Editing a minibinder against flavodoxin

The target is flavodoxin from Actinomycetes: MNTLVIYESMYGNTRLIAEAIARGLQHSGTVDVVPASHARECDIATYALLVVGGPTHVHGMSRLRTRDAAIVAASRPDSTVHLEAGASSAGLREWLSTLAPSPNGLAAAFDTRIDKSPFLTGRASKVIARKLRRVHLDIVAPPESFLVDAESNLKAHEVERAEQWGQSLAAKAAQLSTN

The starting binder is: GGDYDPSYFDRLRKLNEEDLEDFIKYFGAFVYYYTLDLKDGLAEDDPEEEKQWRFSRAGVKLAKRLLAEVRRNK

Predicted structure:
């Protein structure tokens, strides 16, 4: 089974999670991990499973204005975060709007978000999953969140949990592809 | 959660002072940015995000009143 993992990351945490998910998936086939800035180069129809993840910005997926705000925040002299390459490029929201309908394709969604109530932070993975369903992809698992602290560091065991989640996605996708 | 239904305002009324402050900050920012996107023609057609915008406008007003009440009762 071949899988495509598309991620958006501003400060590196979502990339680390995407890479961990891919390690879990690699036990069951080949996995391509691609940032959102290069996602248009991919033909999603050639993959058995599409996994999409991004950071939670202002109760949802990032927008042009919230990406600009994150860039400004990272540029401050007292900042402890470092911008990812391509952080100023078009994000997941823009890429998802370009997708053609893909019936019978399988997908999953994840996000990174601050370790607070999801009522306060939102979950970008819910919005991602909704947009994937609009193009007729079947969501194989509930949208998942991986938690960061207020200093933009991943919480303990989140990388390990992401790898385990990747293994579970492979198992679920294999079950849905039989018959 | 995150769904916008009648329980939204009940959940908001249960927030403590710190969470009310966070609510105003995060949802105030959402209302601000979404309104600018609408003005600039950048908002995509997403009924759930429009519903979020409507609930957030009312929610921020309520949260500000609740925060003032909490602060008066200290």
């Amino acid at each position: 089974m071949n899988t495509l993992v598309i991620y958006e990351s501003m400060y590196g945490n979502t990339r680390l999670i995407a890479e961990a998910i891919a390690r879990g998936l690699q036990h069951s086939g080949t996995v391509d991990v691609v940032p959102a800035s290069h996602a248009r180069e991919c033909d999603i129809a050639t993959y058995a499973l599409l996994v999409v993840g991004g950071p939670t910005h202002v109760h949802g997926m990032s927008r042009l204005r919230t990406r600009d705000a994150a860039i400004v925040a990272a540029s401050r002299p007292d900042s402890t975060v470092h911008l990812e390459a391509g952080a100023s490029s078009a994000g997941l929201r823009e890429w998802l709007s370009t997708l053609a309908p893909s019936p019978n394709g399988l997908a999953a969604a994840f996000d990174t978000r601050i370790d607070k109530s999801p009522f306060l932070t939102g979950r970008a993975s819910k919005v991602i999953a909704r947009k994937l369903r609009r193009v007729h992809l079947d969501i194989v698992a509930p949208p998942e969140s991986f938690l960061v602290d207020a200093e933009s560091n991943l919480k303990a065991h989140e990388v390990e949990r992401a790898e385990q989640w990747g293994q579970s996605l492979a198992a679920k996708a294999a079950q849905l592809s039989t018959n | 959660g995150g769904d916008y239904d009648p329980s939204y305002f009940d959940r908001l009324r249960k927030l403590n002072e710190e969470d009310l402050e966070d609510f105003i900050k995060y949802f105030g920012a959402f209302v601000y940015y979404y309104t600018l996107d609408l003005k600039d023609g950048l908002a995509e057609d997403d009924p759930e995000e429009e519903k979020q915008w409507r609930f957030s406008r009312a929610g921020v007003k309520l949260a500000k009143r609740l925060l003032a009440e909490v602060r008066r009762n200290k």

All structures here are generated by a model, and the effects on binding are predicted from them rather than measured.

What does Q52E, in the binder's third helix, do to the strength of the complex?

Prediction: Nothing notable. Glutamine hydrogen-bonds to H59 in a target loop, and the similarly shaped glutamate does too. The added negative charge brings no evident benefit, so the starting design remains the running best.

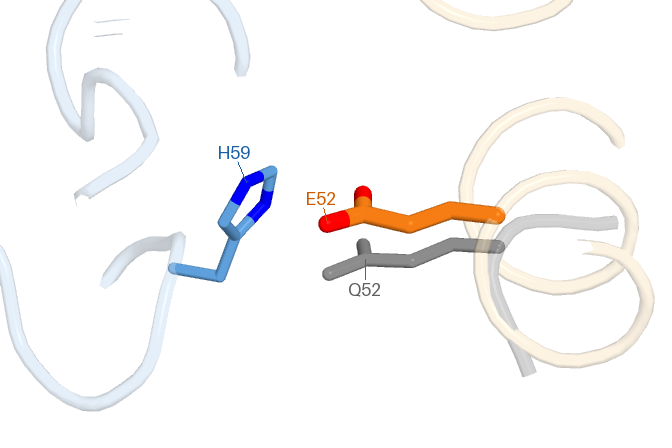
Q52E beside target H59, with the old side chain in gray, the new one in orange and the target in blue. Only one of the repeated predictions is pictured each time, with dashes for its possible hydrogen bonds; the description keeps to bonds found in a majority of the models.

Is D46Q, in the loop before the third helix, expected to increase the binder's affinity for the target?

Prediction: No; a decrease is expected. Aspartate forms salt bridges with target R130, K131 and R134, whereas neutral glutamine offers only a hydrogen bond to K131. Binder E44 also loses its bridges to target R93 and K131. Despite some contacts gained elsewhere, this basic patch appears to need the charge, and the edit is dropped.

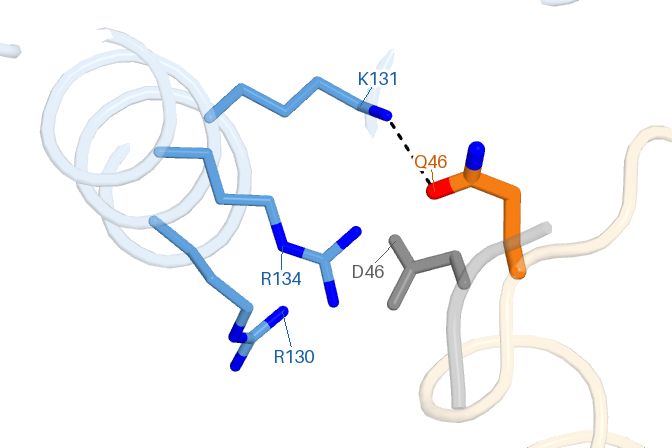
D46Q with target R130, K131 and R134.

In short, what is the expected effect on binding of F30S, in the binder's second helix?

Prediction: It is expected to have no appreciable effect. Phenylalanine rests against target V58. Serine keeps in touch with that residue and adds a hydrogen bond to its backbone, which may make up for the missing ring. The edit is not kept.

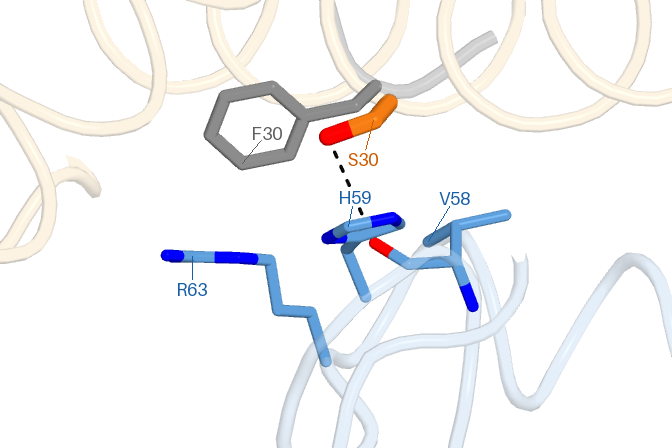
F30S with target V58, H59 and R63.

Could A29F, also in the second helix, give the binder a tighter hold on the target?

Prediction: No, the modelled hold stays similar. Alanine only grazes target V58, and the much larger phenylalanine does no more, so the extra hydrophobic surface seems to go unused. Alanine stays.

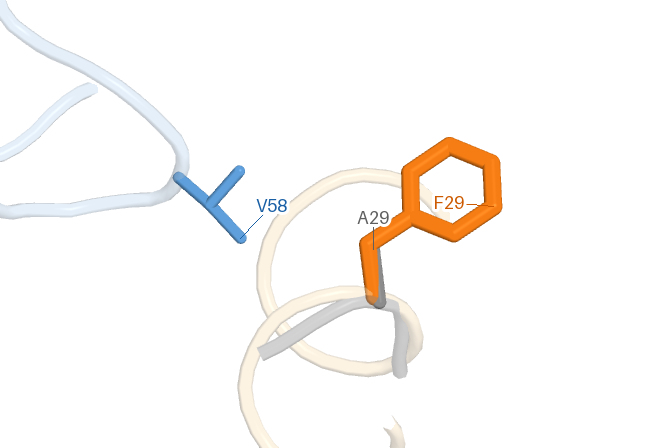
A29F with target V58.

Would Y34F, further along that helix, be a step backward for this binder?

Prediction: No, more like standing still. Either ring lies against target R63, which suggests that the tyrosine hydroxyl contributes little here. The running best is unchanged.

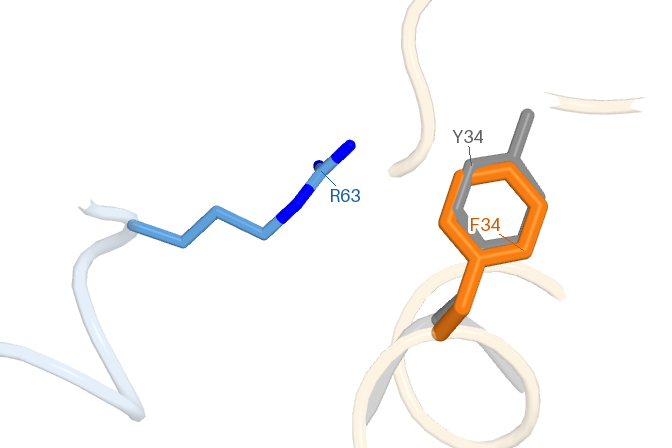
Y34F with target R63.

What does D3P, in the binder's opening loop, do to the strength of the complex?

Prediction: Nothing of note. The salt bridge from aspartate to target K126 disappears, and proline finds no lasting partner, while binder A29 settles against target V58. That bridge looks dispensable, but the edit is not carried forward.

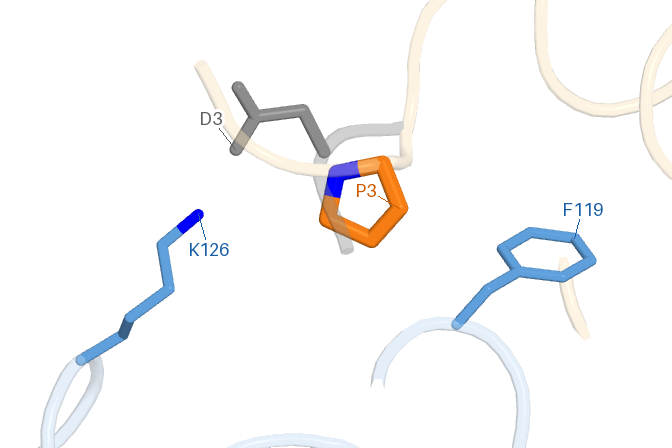
D3P with target F119 and K126.

Is F27P, in the second helix, expected to raise the binder's affinity?

Prediction: No; a large decrease is expected. Phenylalanine sits against target H59, but with proline the binder cannot be placed reliably on the target, so its new contacts are unknown. Proline removes the aromatic ring and lacks the backbone NH that a helix needs, so it may disturb the helix carrying much of the interface. The edit is discarded.

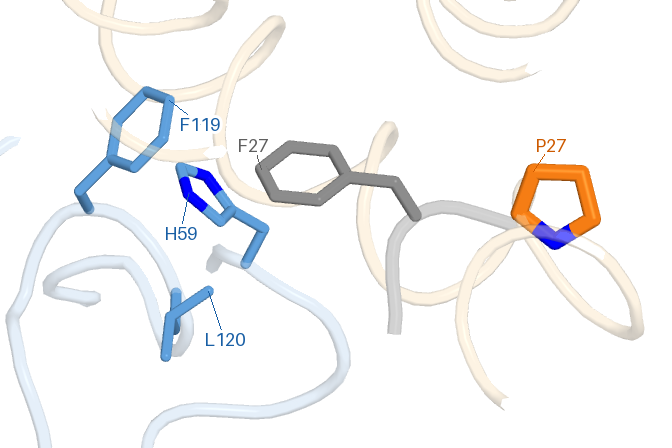
F27P, laid onto the earlier design's pose, with target H59, F119 and L120.

Briefly, how is D37Y, in the binder's second helix, expected to affect binding?

Prediction: It is expected to diminish binding. Aspartate pairs with the positive charges of target R63 and R65, while tyrosine merely leans on R63. A neutral ring is apparently a poor exchange for those salt bridges, and aspartate stays.

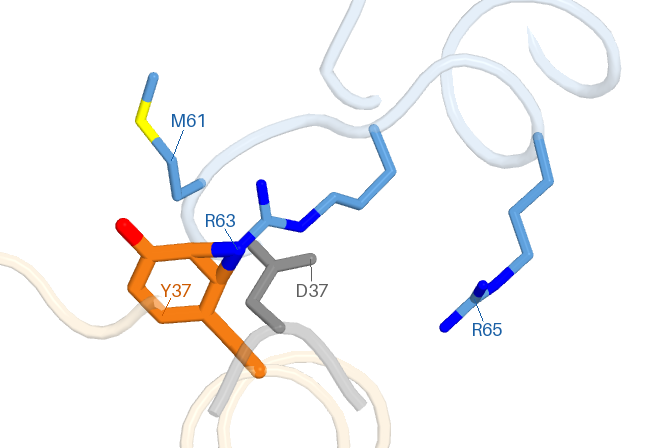
D37Y with target M61, R63 and R65.

Could L42Q, in the loop after the second helix, tighten the binder's hold?

Prediction: No, the computed hold is much the same. Leucine just brushes target R65, and glutamine makes no persistent contact, so there seems to be little at stake. The edit is left behind.

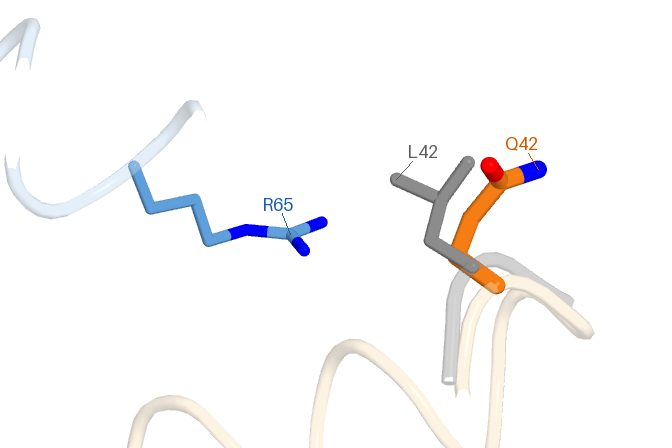
L42Q with target R65.

Would Y33L, in the second helix, set this binder back?

Prediction: No, it leaves the binder about where it is. Tyrosine lies across target R65 and T66, and leucine reaches only R65. A smaller hydrophobic side chain appears sufficient, though it offers no gain and is not adopted.

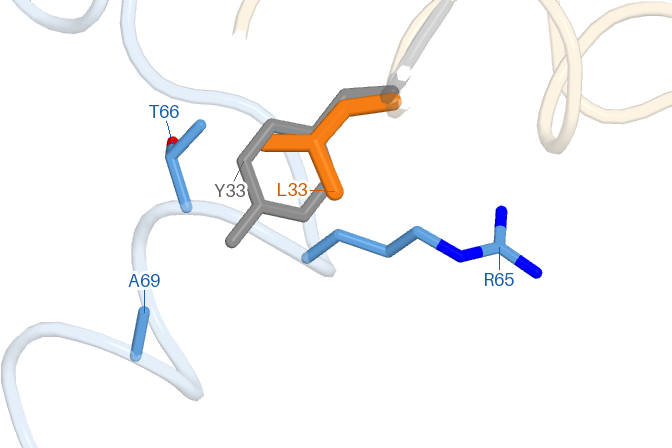
Y33L with target R65, T66 and A69.

What does D45A, in the loop between the binder's second and third helices, do to the strength of the complex?

Prediction: It makes little difference. This aspartate has only a glancing contact with target R134, and alanine has no stable one. The contrast with neighbouring binder D46 suggests that an acid matters when it is placed to form salt bridges. The starting design is still the running best.

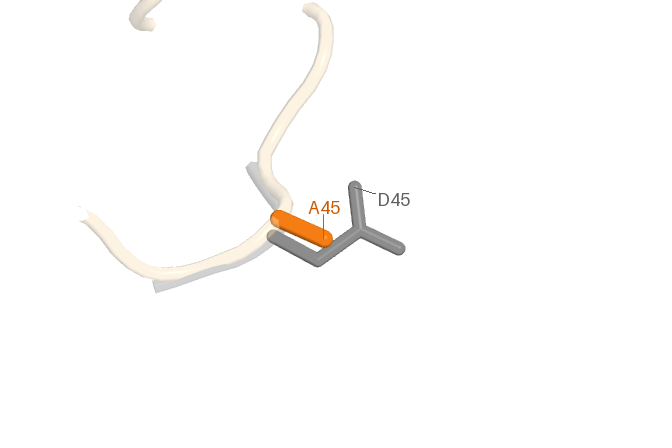
D45A, with no target residue near enough to be drawn.

Is Y33R, in the second helix, expected to increase the binder's affinity for the target?

Prediction: No; lower affinity is expected. Arginine touches target R65 and T66 just as tyrosine does. Elsewhere, binder Y26 loses contact with target L120 and binder L15 meets target F119. Since leucine is tolerated at position 33, the likelier trouble is a positive charge beside target R65, rather than loss of the ring. Tyrosine stays.

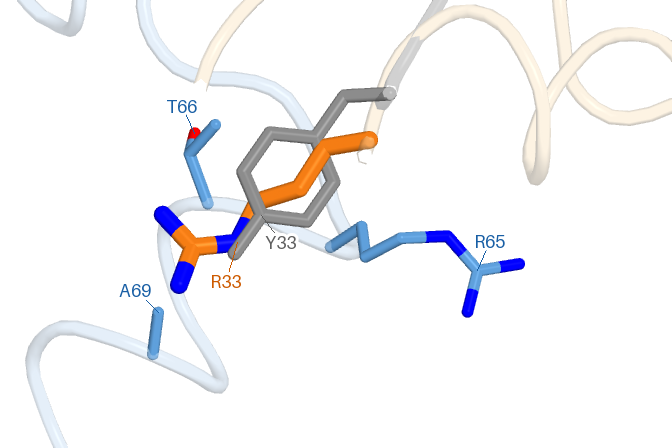
Y33R with target R65, T66 and A69.

What should D5S, in the binder's opening loop, do to binding?

Prediction: It is expected to enhance binding. Neither aspartate nor serine has a lasting contact with the target, so direct contacts do not explain the result. The effect may be indirect: binder F27 now meets target L120, and binder A29 and Y33 meet target V58, although binder Y34 leaves target R63. This step puts D5S into the running best.

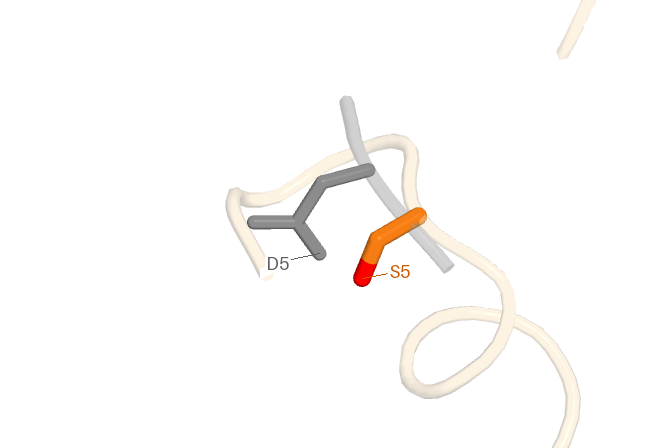
D5S, with no target residue close enough to appear.

Could D46Y, in the loop before the third helix, give this new running best a tighter hold?

Prediction: No, a far looser hold is expected. In this design aspartate forms salt bridges with target R130 and K131, and tyrosine only rests on K131. The backbone hydrogen bond from binder D45 to target R134 also goes, as do the contacts of binder A29 and Y33 with target V58. As with glutamine, the missing charge is a likely cause, and bulk may add to the cost. The edit is dropped.

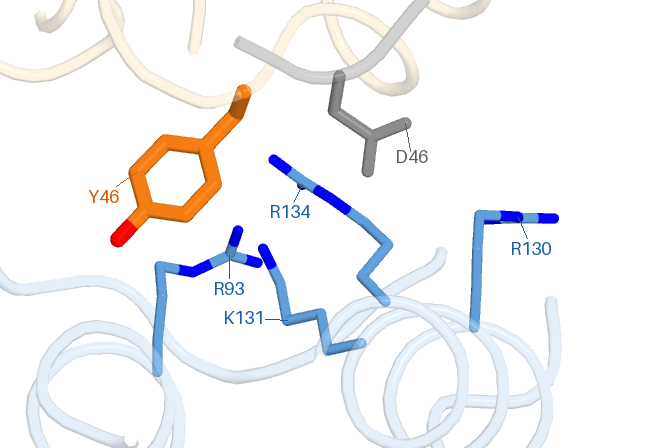
D46Y with target R93, R130, K131 and R134.

Would Q52S, in the third helix, be a step backward for the binder?

Prediction: Yes, predicted binding worsens. Glutamine only lightly touches target H59 in the running best, and serine has no regular partner. Binder D45 also loses its backbone hydrogen bond to target R134. These small changes explain the result only in part, but the earlier tolerance of glutamate hints that side-chain length matters. Glutamine stays.

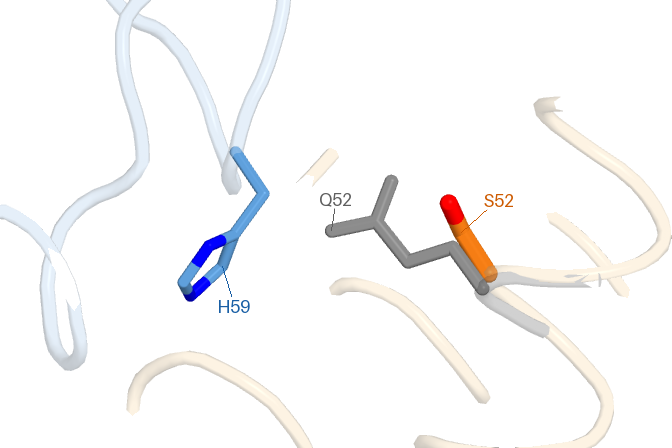
Q52S with target H59.

What does F27Y, in the binder's second helix, do to the strength of the complex?

Prediction: It strengthens the modelled complex. Phenylalanine nestles against target H59, F119 and L120. Tyrosine keeps the packing with H59 and L120 and hydrogen-bonds to the backbone of F119, while binder Y26 gains contact with target T121. The added hydroxyl plausibly supplies a polar anchor without giving up the ring's fit. F27Y joins D5S in the running best.

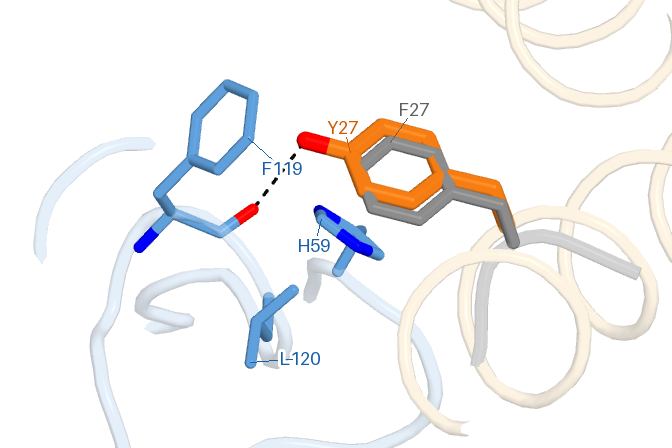
F27Y with target H59, F119 and L120.

Is Y8F, in the first helix, expected to increase the binder's affinity?

Prediction: Yes, an increase is expected. Both rings lie against target F119, and no contacts change elsewhere, so the contacts alone do not account for the gain. One possibility is that a ring without a hydroxyl better suits this nonpolar partner. Y8F is carried forward with D5S and F27Y.

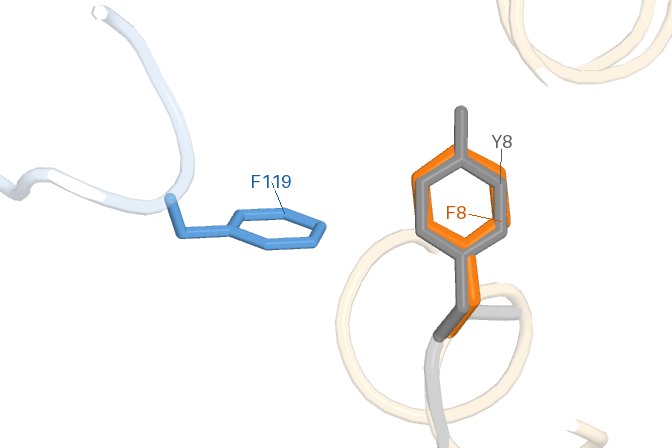
Y8F with target F119.

Put briefly, what is the expected effect on binding of Y27E, in the binder's second helix?

Prediction: It is expected to diminish binding greatly. Glutamate still touches target H59 and hydrogen-bonds to it, but gives up tyrosine's packing with target L120 and its bond to the backbone of target F119. Binder Y33 also parts from target V58. A flexible, charged side chain seems unable to replace a ring at this largely hydrophobic spot, and tyrosine stays.

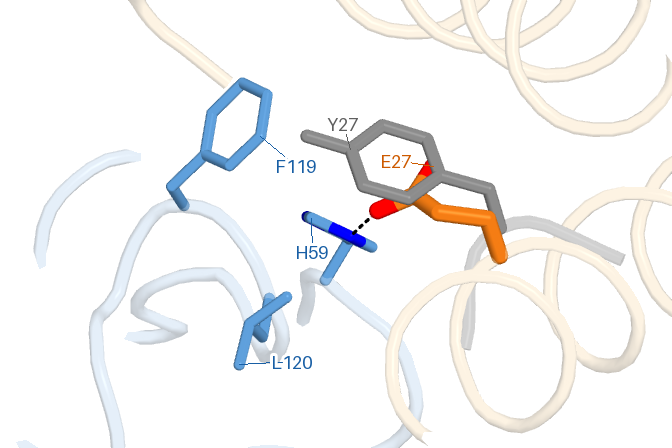
Y27E with target H59, F119 and L120.

The best design overall carries D5S, Y8F and F27Y. It is predicted to bind far better than the start, and its interface is modelled with confidence.

Its sequence is: GGDYSPSFFDRLRKLNEEDLEDFIKYYGAFVYYYTLDLKDGLAEDDPEEEKQWRFSRAGVKLAKRLLAEVRRNK

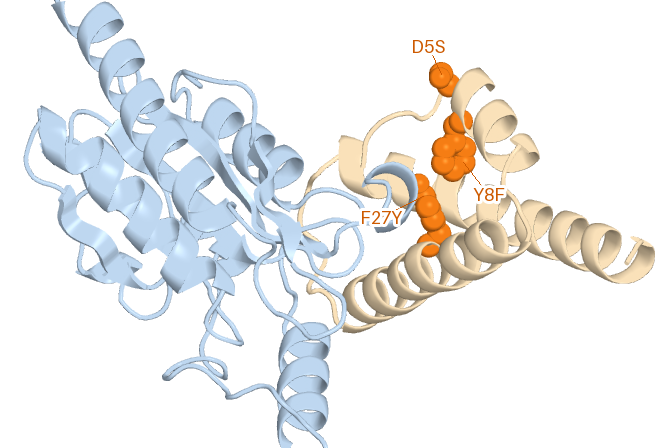
The whole final complex, with the target in pale blue, the binder in pale orange and the side chains changed by D5S, Y8F and F27Y as orange spheres.

Against this target, the predictions favor a binder that covers target F119 and L120 with aromatic rings. Of the residues tried, tyrosine does best at binder position 27, where it also reaches target H59 and finds a backbone hydrogen bond, and phenylalanine does best at position 8. A hydroxyl thus seems worth having where it has a partner. Binder F23 and Y26 share this patch, though neither is tested by an edit.

The predictions also favor acids placed directly against the target's basic residues, especially binder D46 facing target R130 and K131, and binder D37 facing target R63. Binder D22, D40, E44 and E49 form further salt bridges whose importance is untested. Around these patches, the preference is for an uncharged, fairly hydrophobic side chain at binder position 33, a long polar one at 52, and serine over aspartate at 5. Binder positions 3, 29, 30, 34, 42 and 45 each tolerate the one replacement tried. What the predictions advise against in the binder is proline or glutamate at 27, trading the acids at 37 and 46 for neutral residues, shortening 52 to serine, and setting an arginine at 33 beside the target's own R65.